# Designing a helical minibinder for a DUF721 domain

The binding site on this DUF721 domain-containing protein, from an unclassified Candidatus Peregrinibacteria bacterium, poses a mixed chemical problem. A few hydrophobic side chains lie along a helix among charged and polar ones, so a binder has to cover the oily patches while accommodating groups that need water or a polar partner. All structures and binding effects described here are computed predictions, not measurements.

Target sequence: MTKAANRYGVGKEIQAVKICHDFSQMIPVLFYDKETPEKYIKPAYFKKDMLVIEVESPAWAQEIIMRKPQIIDEMNKKAGRQIIKSLRTQLR

Starting binder, 87 residues: SAMELVQQLRDLARQPHREKQRLIEQAERAARRARKRGGRALRRAKARHRRRMARLRNAYDARFNPRFAELLRVAQEEAREEELRNN

Here is the predicted structure of the unmutated complex.
Amino acid sequence: MTKAANRYGVGKEIQAVKICHDFSQMIPVLFYDKETPEKYIKPAYFKKDMLVIEVESPAWAQEIIMRKPQIIDEMNKKAGRQIIKSLRTQLR
Amino acid sequence: SAMELVQQLRDLARQPHREKQRLIEQAERAARRARKRGGRALRRAKARHRRRMARLRNAYDARFNPRFAELLRVAQEEAREEELRNN
Repeated sequence: MTKAANRYGVGKEIQAVKICHDFSQMIPVLFYDKETPEKYIKPAYFKKDMLVIEVESPAWAQEIIMRKPQIIDEMNKKAGRQIIKSLRTQLR
Repeated sequence: SAMELVQQLRDLARQPHREKQRLIEQAERAARRARKRGGRALRRAKARHRRRMARLRNAYDARFNPRFAELLRVAQEEAREEELRNN
């Protein structure tokens, strides 16, 4: 692997960490109608324009899925550009 | 290296905050007690929990976010310097 390829990968990793951090900060805002959303929802990773979200239960996965367009829109507004294209959930 | 700083960023972003967990547990206990008394008491307990959580989130974010922002800045700078060194 070349050094140039390593630098390209580092930039993507930094972006991924920032996206996940931003999502964590947005959880209380995105789920303002829930009592303790941050207990059940955590970012897992960001890769290939997809944010993967770790949830505690299938019910929380459904909450994410029902709000997918809103979550993508709000996160991209926070980022200042259209960086997130898709969302997926996985169980913890 | 920049990748080592990326790993530090990941670790920092994932650390649980014990104060948030304690408040969540307190709010859950209050909600259970309010549920026994009926709907108005439950709505009031939920409103109190939301306000407490907002205050805790703000205080935690005020302490945490500068640390994350600085580490992010350093990681970005290191990545750029590594690129320049290899040209």

The binder meets the target with two helices. Helix 1 lies against target V10, E13, I14 and V17 and reaches T36 and K39. Helix 2 follows the target helix from K3 to P28 and also meets E35, T36 and E38. Each mutant is made from, and compared with, the best design so far, called the parent sequence.

Mutant 1. L9H replaces a helix 1 leucine resting on target V17, and F64Y adds a hydroxyl to a helix 2 ring lying against target H21. Together they are predicted to weaken binding greatly. No reliable bound arrangement emerges. Both edits make a nonpolar contact more polar, and either could be responsible.

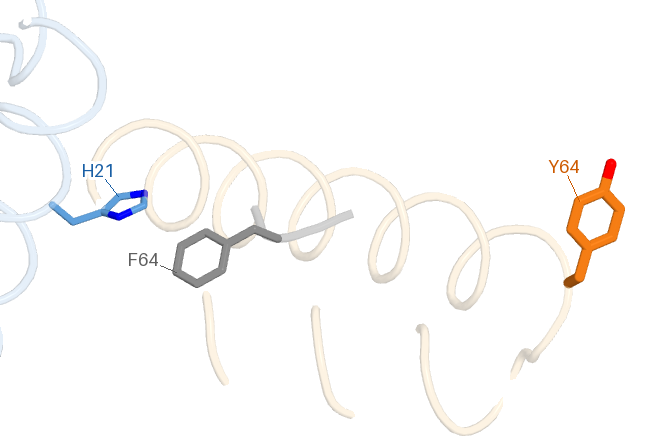
F64Y beside target H21, with the old side chain in gray, the new one in orange and target residues in blue. Each close-up shows one of several predicted models, with close polar atoms joined by dashes; the description keeps to bonds found in a majority of the models.

Mutant 2. P16E replaces a helix 1 proline that has no consistent target contact. The edit is predicted to strengthen binding greatly, and this mutant becomes the parent sequence. E16 hydrogen-bonds to target H21 and Q25, while binder Q21 gains a hydrogen bond to the backbone of target E38. These bonds may contribute, as may relieving the helix of proline's backbone constraints.

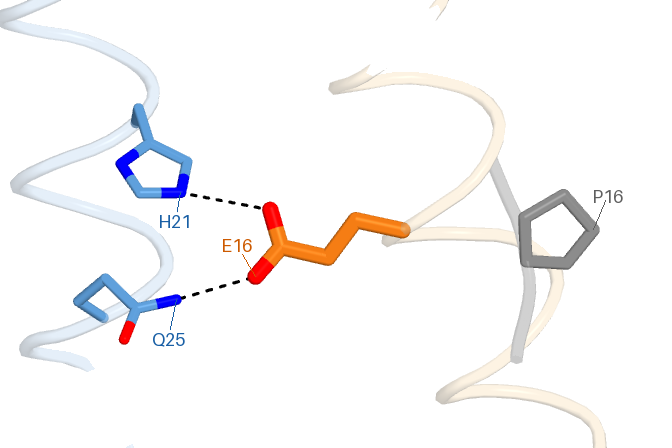
P16E with target H21 and Q25.

Mutant 3. Q21E alters the helix 1 glutamine bonded to the target E38 backbone, and F64L replaces a ring that now lacks a stable contact. The pair is expected to hurt badly. The binder shifts, with E21 forming a salt bridge to target R92 and L64 meeting target H21, while binder V6, I24 and E28 lose contacts. The new pairings may come at the expense of helix 1's fit.

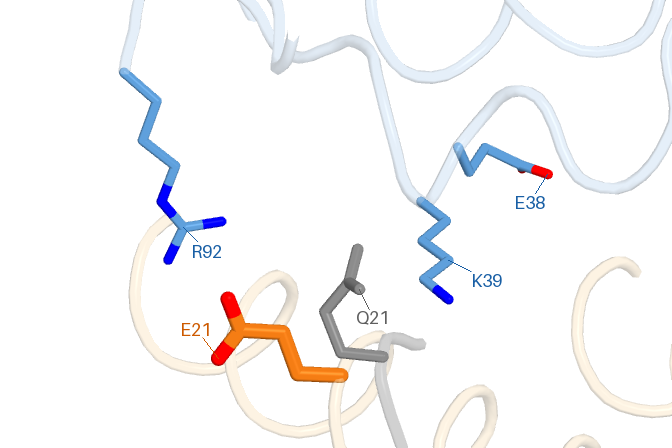
Q21E with target E38, K39 and R92.

Mutant 4. E16Q neutralizes the glutamate bonded to target H21 and Q25, and H49M replaces a helix 2 histidine lying against target E35 and T36. Predicted binding is essentially unchanged, and neither edit is kept. Q16 only grazes H21 and Q25, as M49 does T36. Unless the edits offset each other, neither the charge at 16 nor the histidine at 49 seems essential.

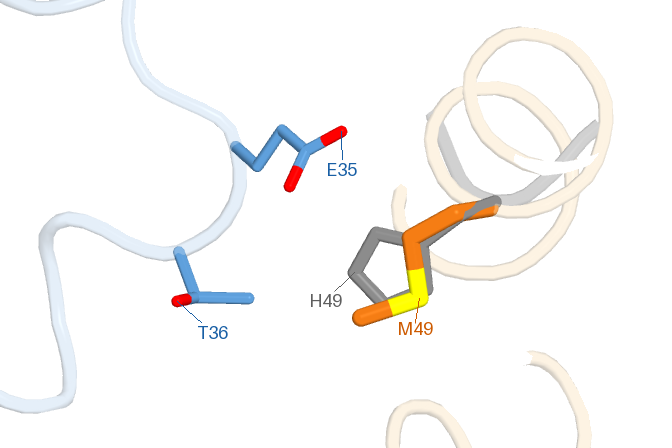
H49M beside target E35 and T36.

Mutant 5. R57G removes a helix 2 side chain that rests on target P28 and forms a salt bridge with target E38. Binding is predicted to weaken sharply. Glycine holds neither contact, and although some contacts appear elsewhere, binder I24 and E28 lose theirs with target T36. The arginine probably anchors this region, and glycine may also loosen the helix.

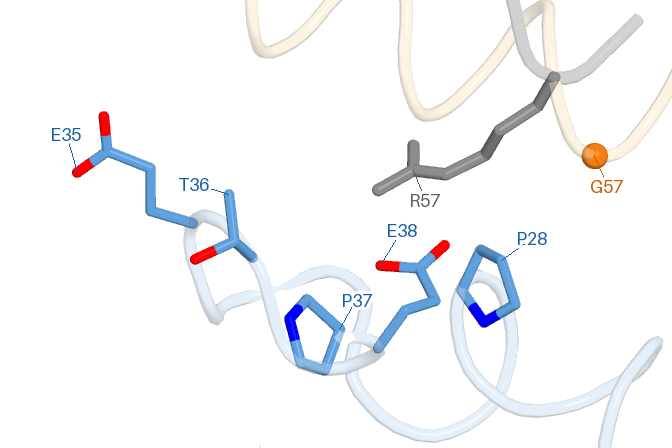
R57G with target P28 and E35 through E38.

Mutant 6. D61M puts methionine in place of a helix 2 aspartate that only brushes target Q25. This is expected to hurt considerably. The binder can no longer be placed with confidence. So light a contact does not explain the loss, though a longer, nonpolar side chain may suit these polar surroundings poorly.

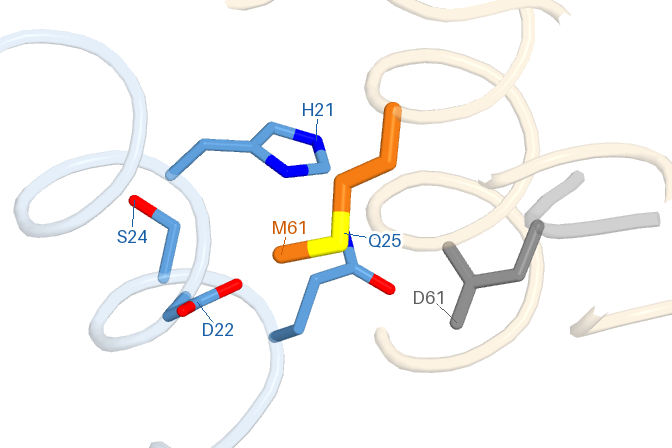
D61M near target H21, D22, S24 and Q25.

Mutant 7. F68T exchanges the helix 2 ring covering target V17 and H21 for a small, polar side chain. The edit is predicted to weaken binding severely. With no dependable model of the complex, a reasonable inference is that threonine uncovers a hydrophobic patch and brings a hydroxyl to it.

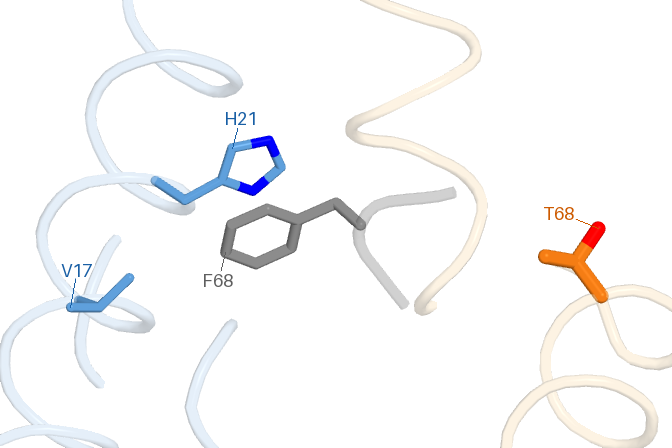
F68T with target V17 and H21.

Mutant 8. D61L puts leucine at the aspartate lying just within reach of target Q25. It is expected to hurt greatly, and no clear binding mode is found. Leucine and methionine both form helices readily, so the likelier trouble is the loss of a small, charged group.

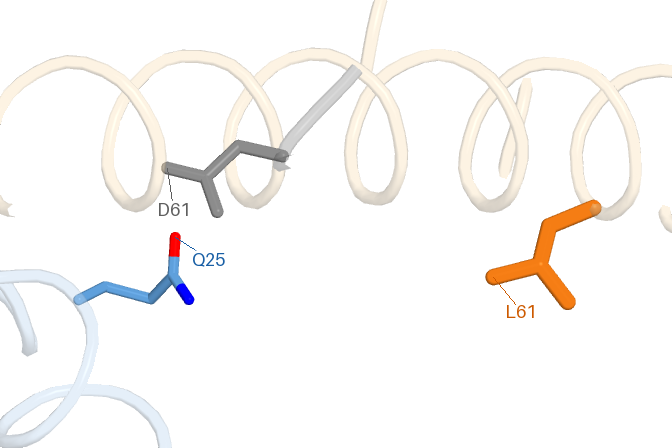
D61L beside target Q25.

Mutant 9. M53E introduces a charge where a helix 2 methionine leans on target T36. A large weakening of binding is predicted. E53 hardly reaches T36, and binder E28 loses its hydrogen bond to that residue and sits near the like-charged target E35. Another acid is probably unwelcome beside target E35 and E38.

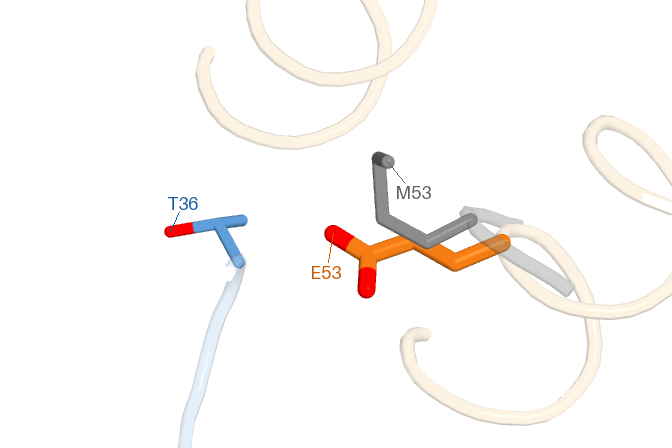
M53E beside target T36.

Mutant 10. R57K shortens the basic side chain that spans target P28 and E38. The edit is expected to hurt, though less than glycine at this position. K57 keeps the salt bridge to E38 but loses P28, and binder M53 comes off target T36. Charge thus appears to supply only part of arginine's value, with reach and shape supplying the rest.

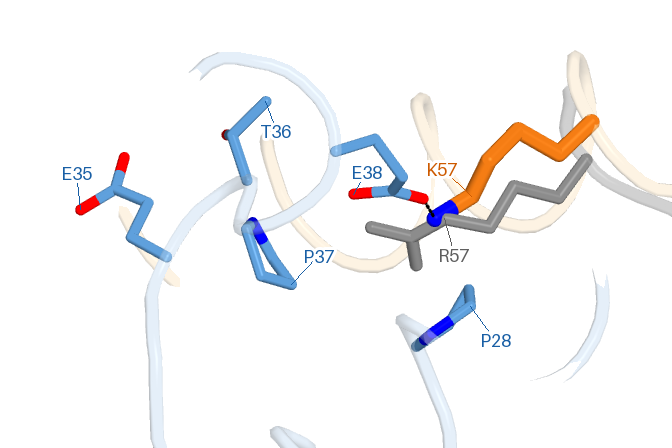
R57K with target P28 and E35 through E38.

Mutant 11. E16I replaces the hydrogen-bonding partner of target H21 and Q25, while L72F enlarges a helix 2 leucine lying against target K18. The combination is predicted to weaken binding greatly and yields no trustworthy complex. Isoleucine may be a poor match for polar neighbors, or phenylalanine may crowd K18; the effects cannot be separated.

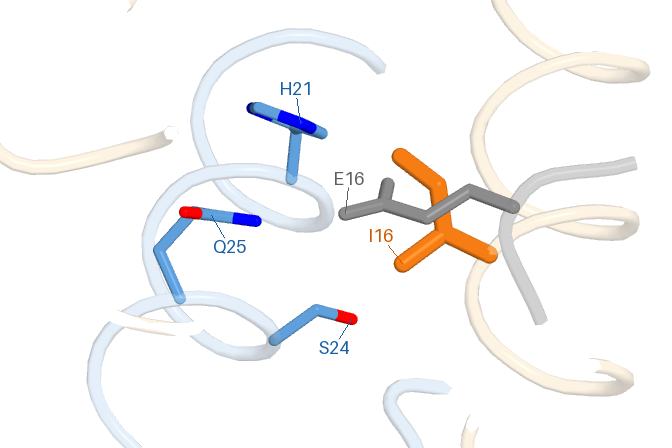
E16I with target H21, S24 and Q25.

Mutant 12. N65H replaces a helix 2 asparagine that hydrogen-bonds to target Q25. It is expected neither to help nor to hurt appreciably, so the parent sequence stands. H65 makes only glancing contact with target H21 and Q25, which suggests that the original bond is dispensable.

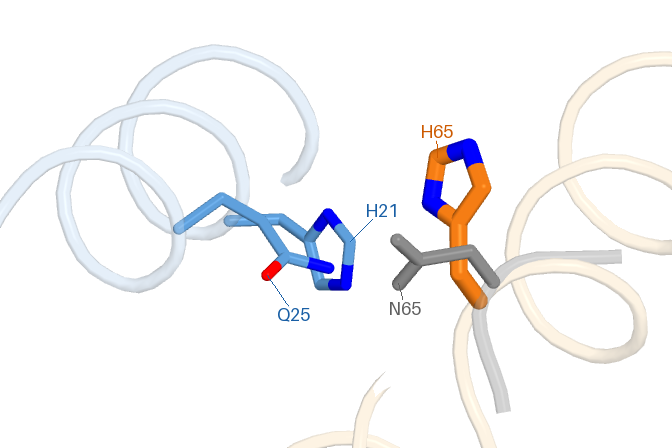
N65H with target H21 and Q25.

Mutant 13. D61V changes the aspartate at the edge of target Q25, and L72W puts a bulky ring where leucine meets target K18. These edits are expected to hurt badly. The binder's placement becomes uncertain. That fits the other nonpolar replacements at 61, although tryptophan may add a penalty of its own.

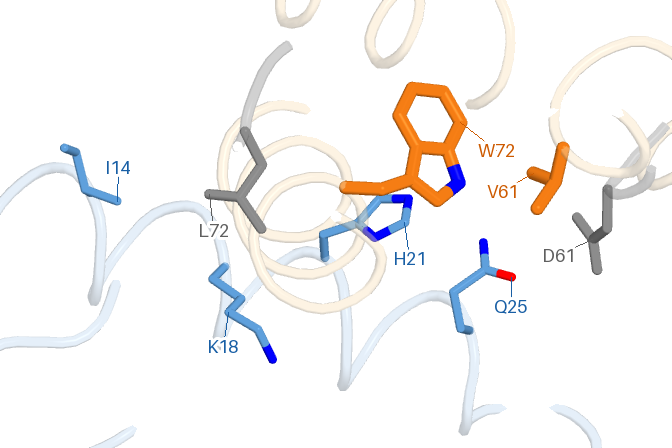
L72W and D61V with target I14, K18, H21 and Q25.

Mutant 14. F68V trades the ring over target V17 and H21 for a small hydrophobic side chain. Predicted binding stays about level, and the edit is not carried forward. The binder repositions, with V68 skimming target I14 and binder K20 and K46 forming salt bridges to target E38 and E35, respectively. These may compensate for the ring. Since valine and threonine are similar in shape, polarity rather than size may explain the F68T result.

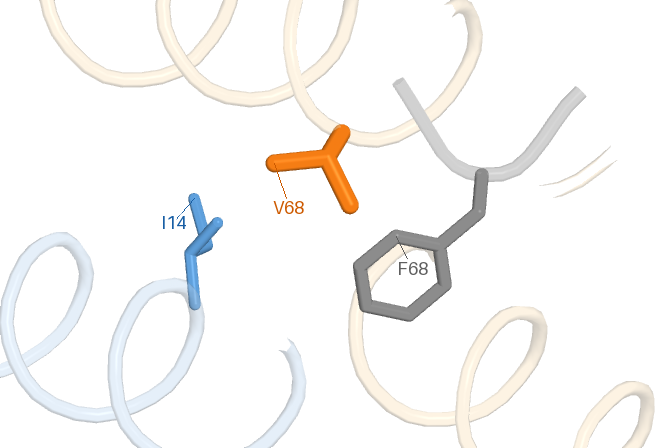
F68V beside target I14.

Mutant 15. V6T swaps a methyl for a hydroxyl on the helix 1 valine nestled against target E13 and I14. The edit is predicted to weaken binding. T6 touches the same residues, so lost contacts do not account for this. Partly burying a hydroxyl may cost favorable interactions with water.

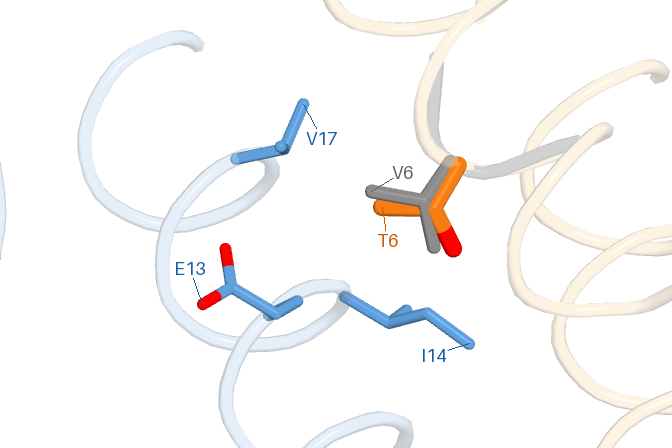
V6T with target E13, I14 and V17.

Mutant 16. F64Q puts an amide in place of the helix 2 phenylalanine, which has no persistent target contact in the parent sequence. It is expected to hurt substantially, leaving no convincing bound structure. Direct contacts offer no explanation, but the ring might support the binder's fold or shield the interface near target H21.

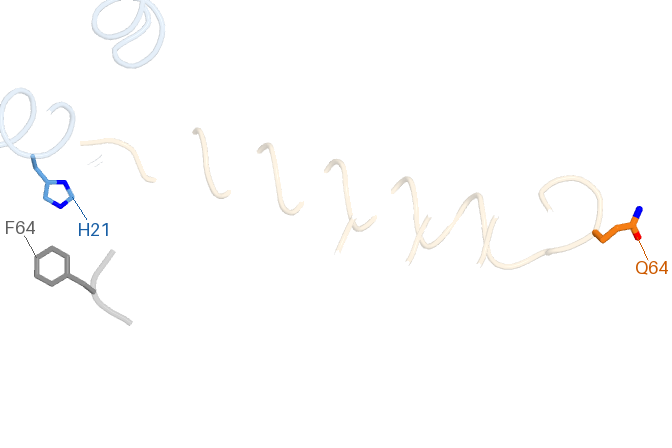
F64Q near target H21.

Mutant 17. A2M lengthens an alanine at the start of helix 1 that lightly touches target V10. Binding is predicted to weaken greatly. M2 does settle against V10, so the contacts leave this result unexplained. A fuller contact need not mean a better design.

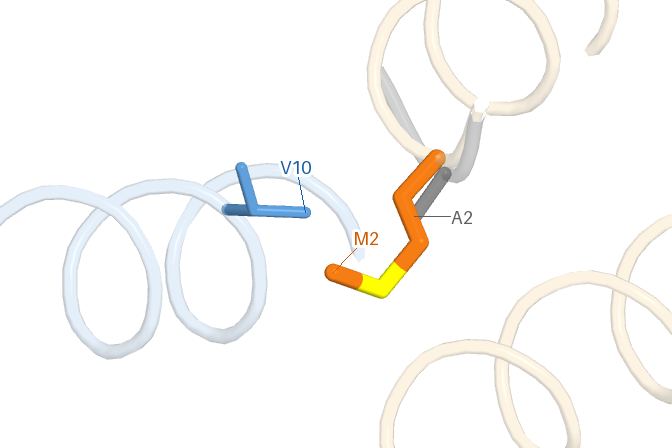
A2M beside target V10.

Mutant 18. F64S substitutes serine for the ring that sits near target H21 without steadily engaging it. The edit is expected to hurt severely, and the modelled complex is unreliable. Every mutant that changes F64 has fared poorly, which suggests a need for its hydrophobic bulk, though only glutamine and serine are tested alone.

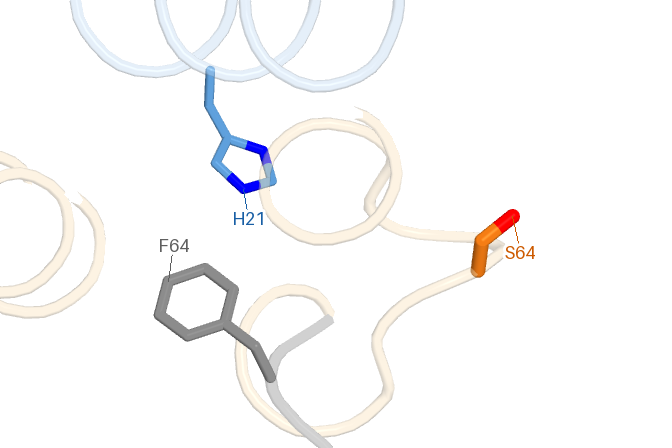
F64S near target H21.

Mutant 19. A31I enlarges a helix 1 alanine with no regular target partner, and Q76E adds a charge to a helix 2 glutamine that grazes target I14. Together they are predicted to strengthen binding, and both are kept. I31 just reaches target E35, while E76 makes no lasting contact. The binder shifts so that K46 forms a salt bridge with target E35, M53 meets target E38, and the R57 backbone hydrogen-bonds to target Q25. Meanwhile binder V6 leaves target I14, and E16 loses both hydrogen bonds. The benefit probably comes from this resettling and cannot be assigned to either edit.

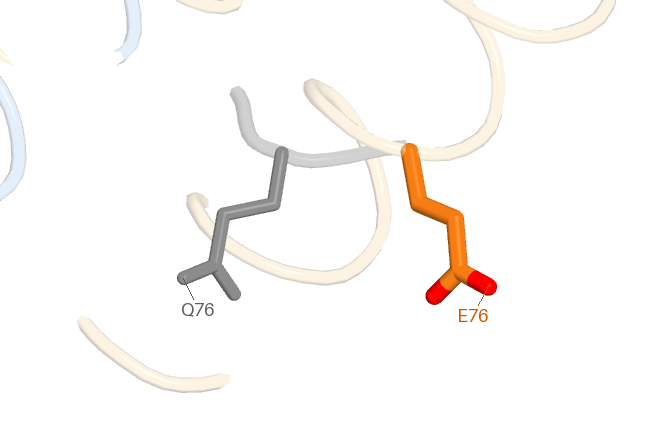
Q76E, with no target residue close enough to be drawn.

The best design is mutant 19, which carries P16E, A31I and Q76E and is predicted, with a confidently modelled interface, to bind far better than the starting binder.

Final sequence: SAMELVQQLRDLARQEHREKQRLIEQAERAIRRARKRGGRALRRAKARHRRRMARLRNAYDARFNPRFAELLRVAEEEAREEELRNN

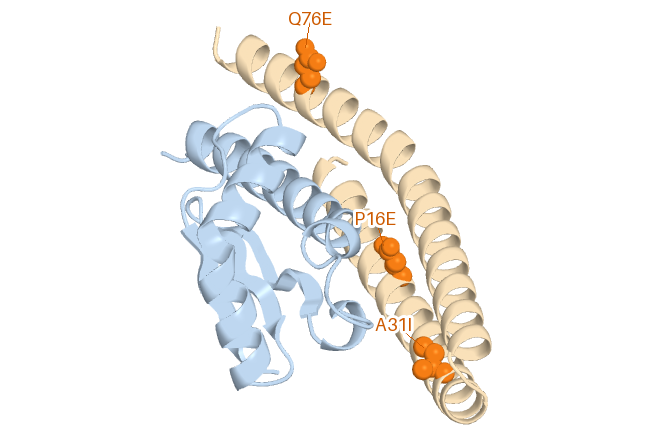
The whole final complex, with the target in pale blue, the binder in pale orange and side chains that differ from the start as orange spheres.

Along the target helix, the predictions favor nonpolar binder side chains: M3 and V6 near target V10 and E13, and F64, F68 and L71 across target I14, V17, K18 and H21. Position 64 does best as phenylalanine, position 68 tolerates valine, and position 2 prefers alanine to methionine. Beside target H21 and Q25, they favor aspartate at binder position 61, which hydrogen-bonds to H21 in the final model. Glutamate, or apparently glutamine, serves better than proline at 16, even without firm hydrogen bonds.

Around the target loop, the favored design matches charges, pairing binder K46 with target E35, binder E28 with target K39, and binder R57 with target E38. Of these, only R57 is tested directly, and arginine outperforms lysine. The predictions argue against an acid at 53, glycine at 57, hydrophobic side chains at 61, and polar replacements at 6, 64 and 68.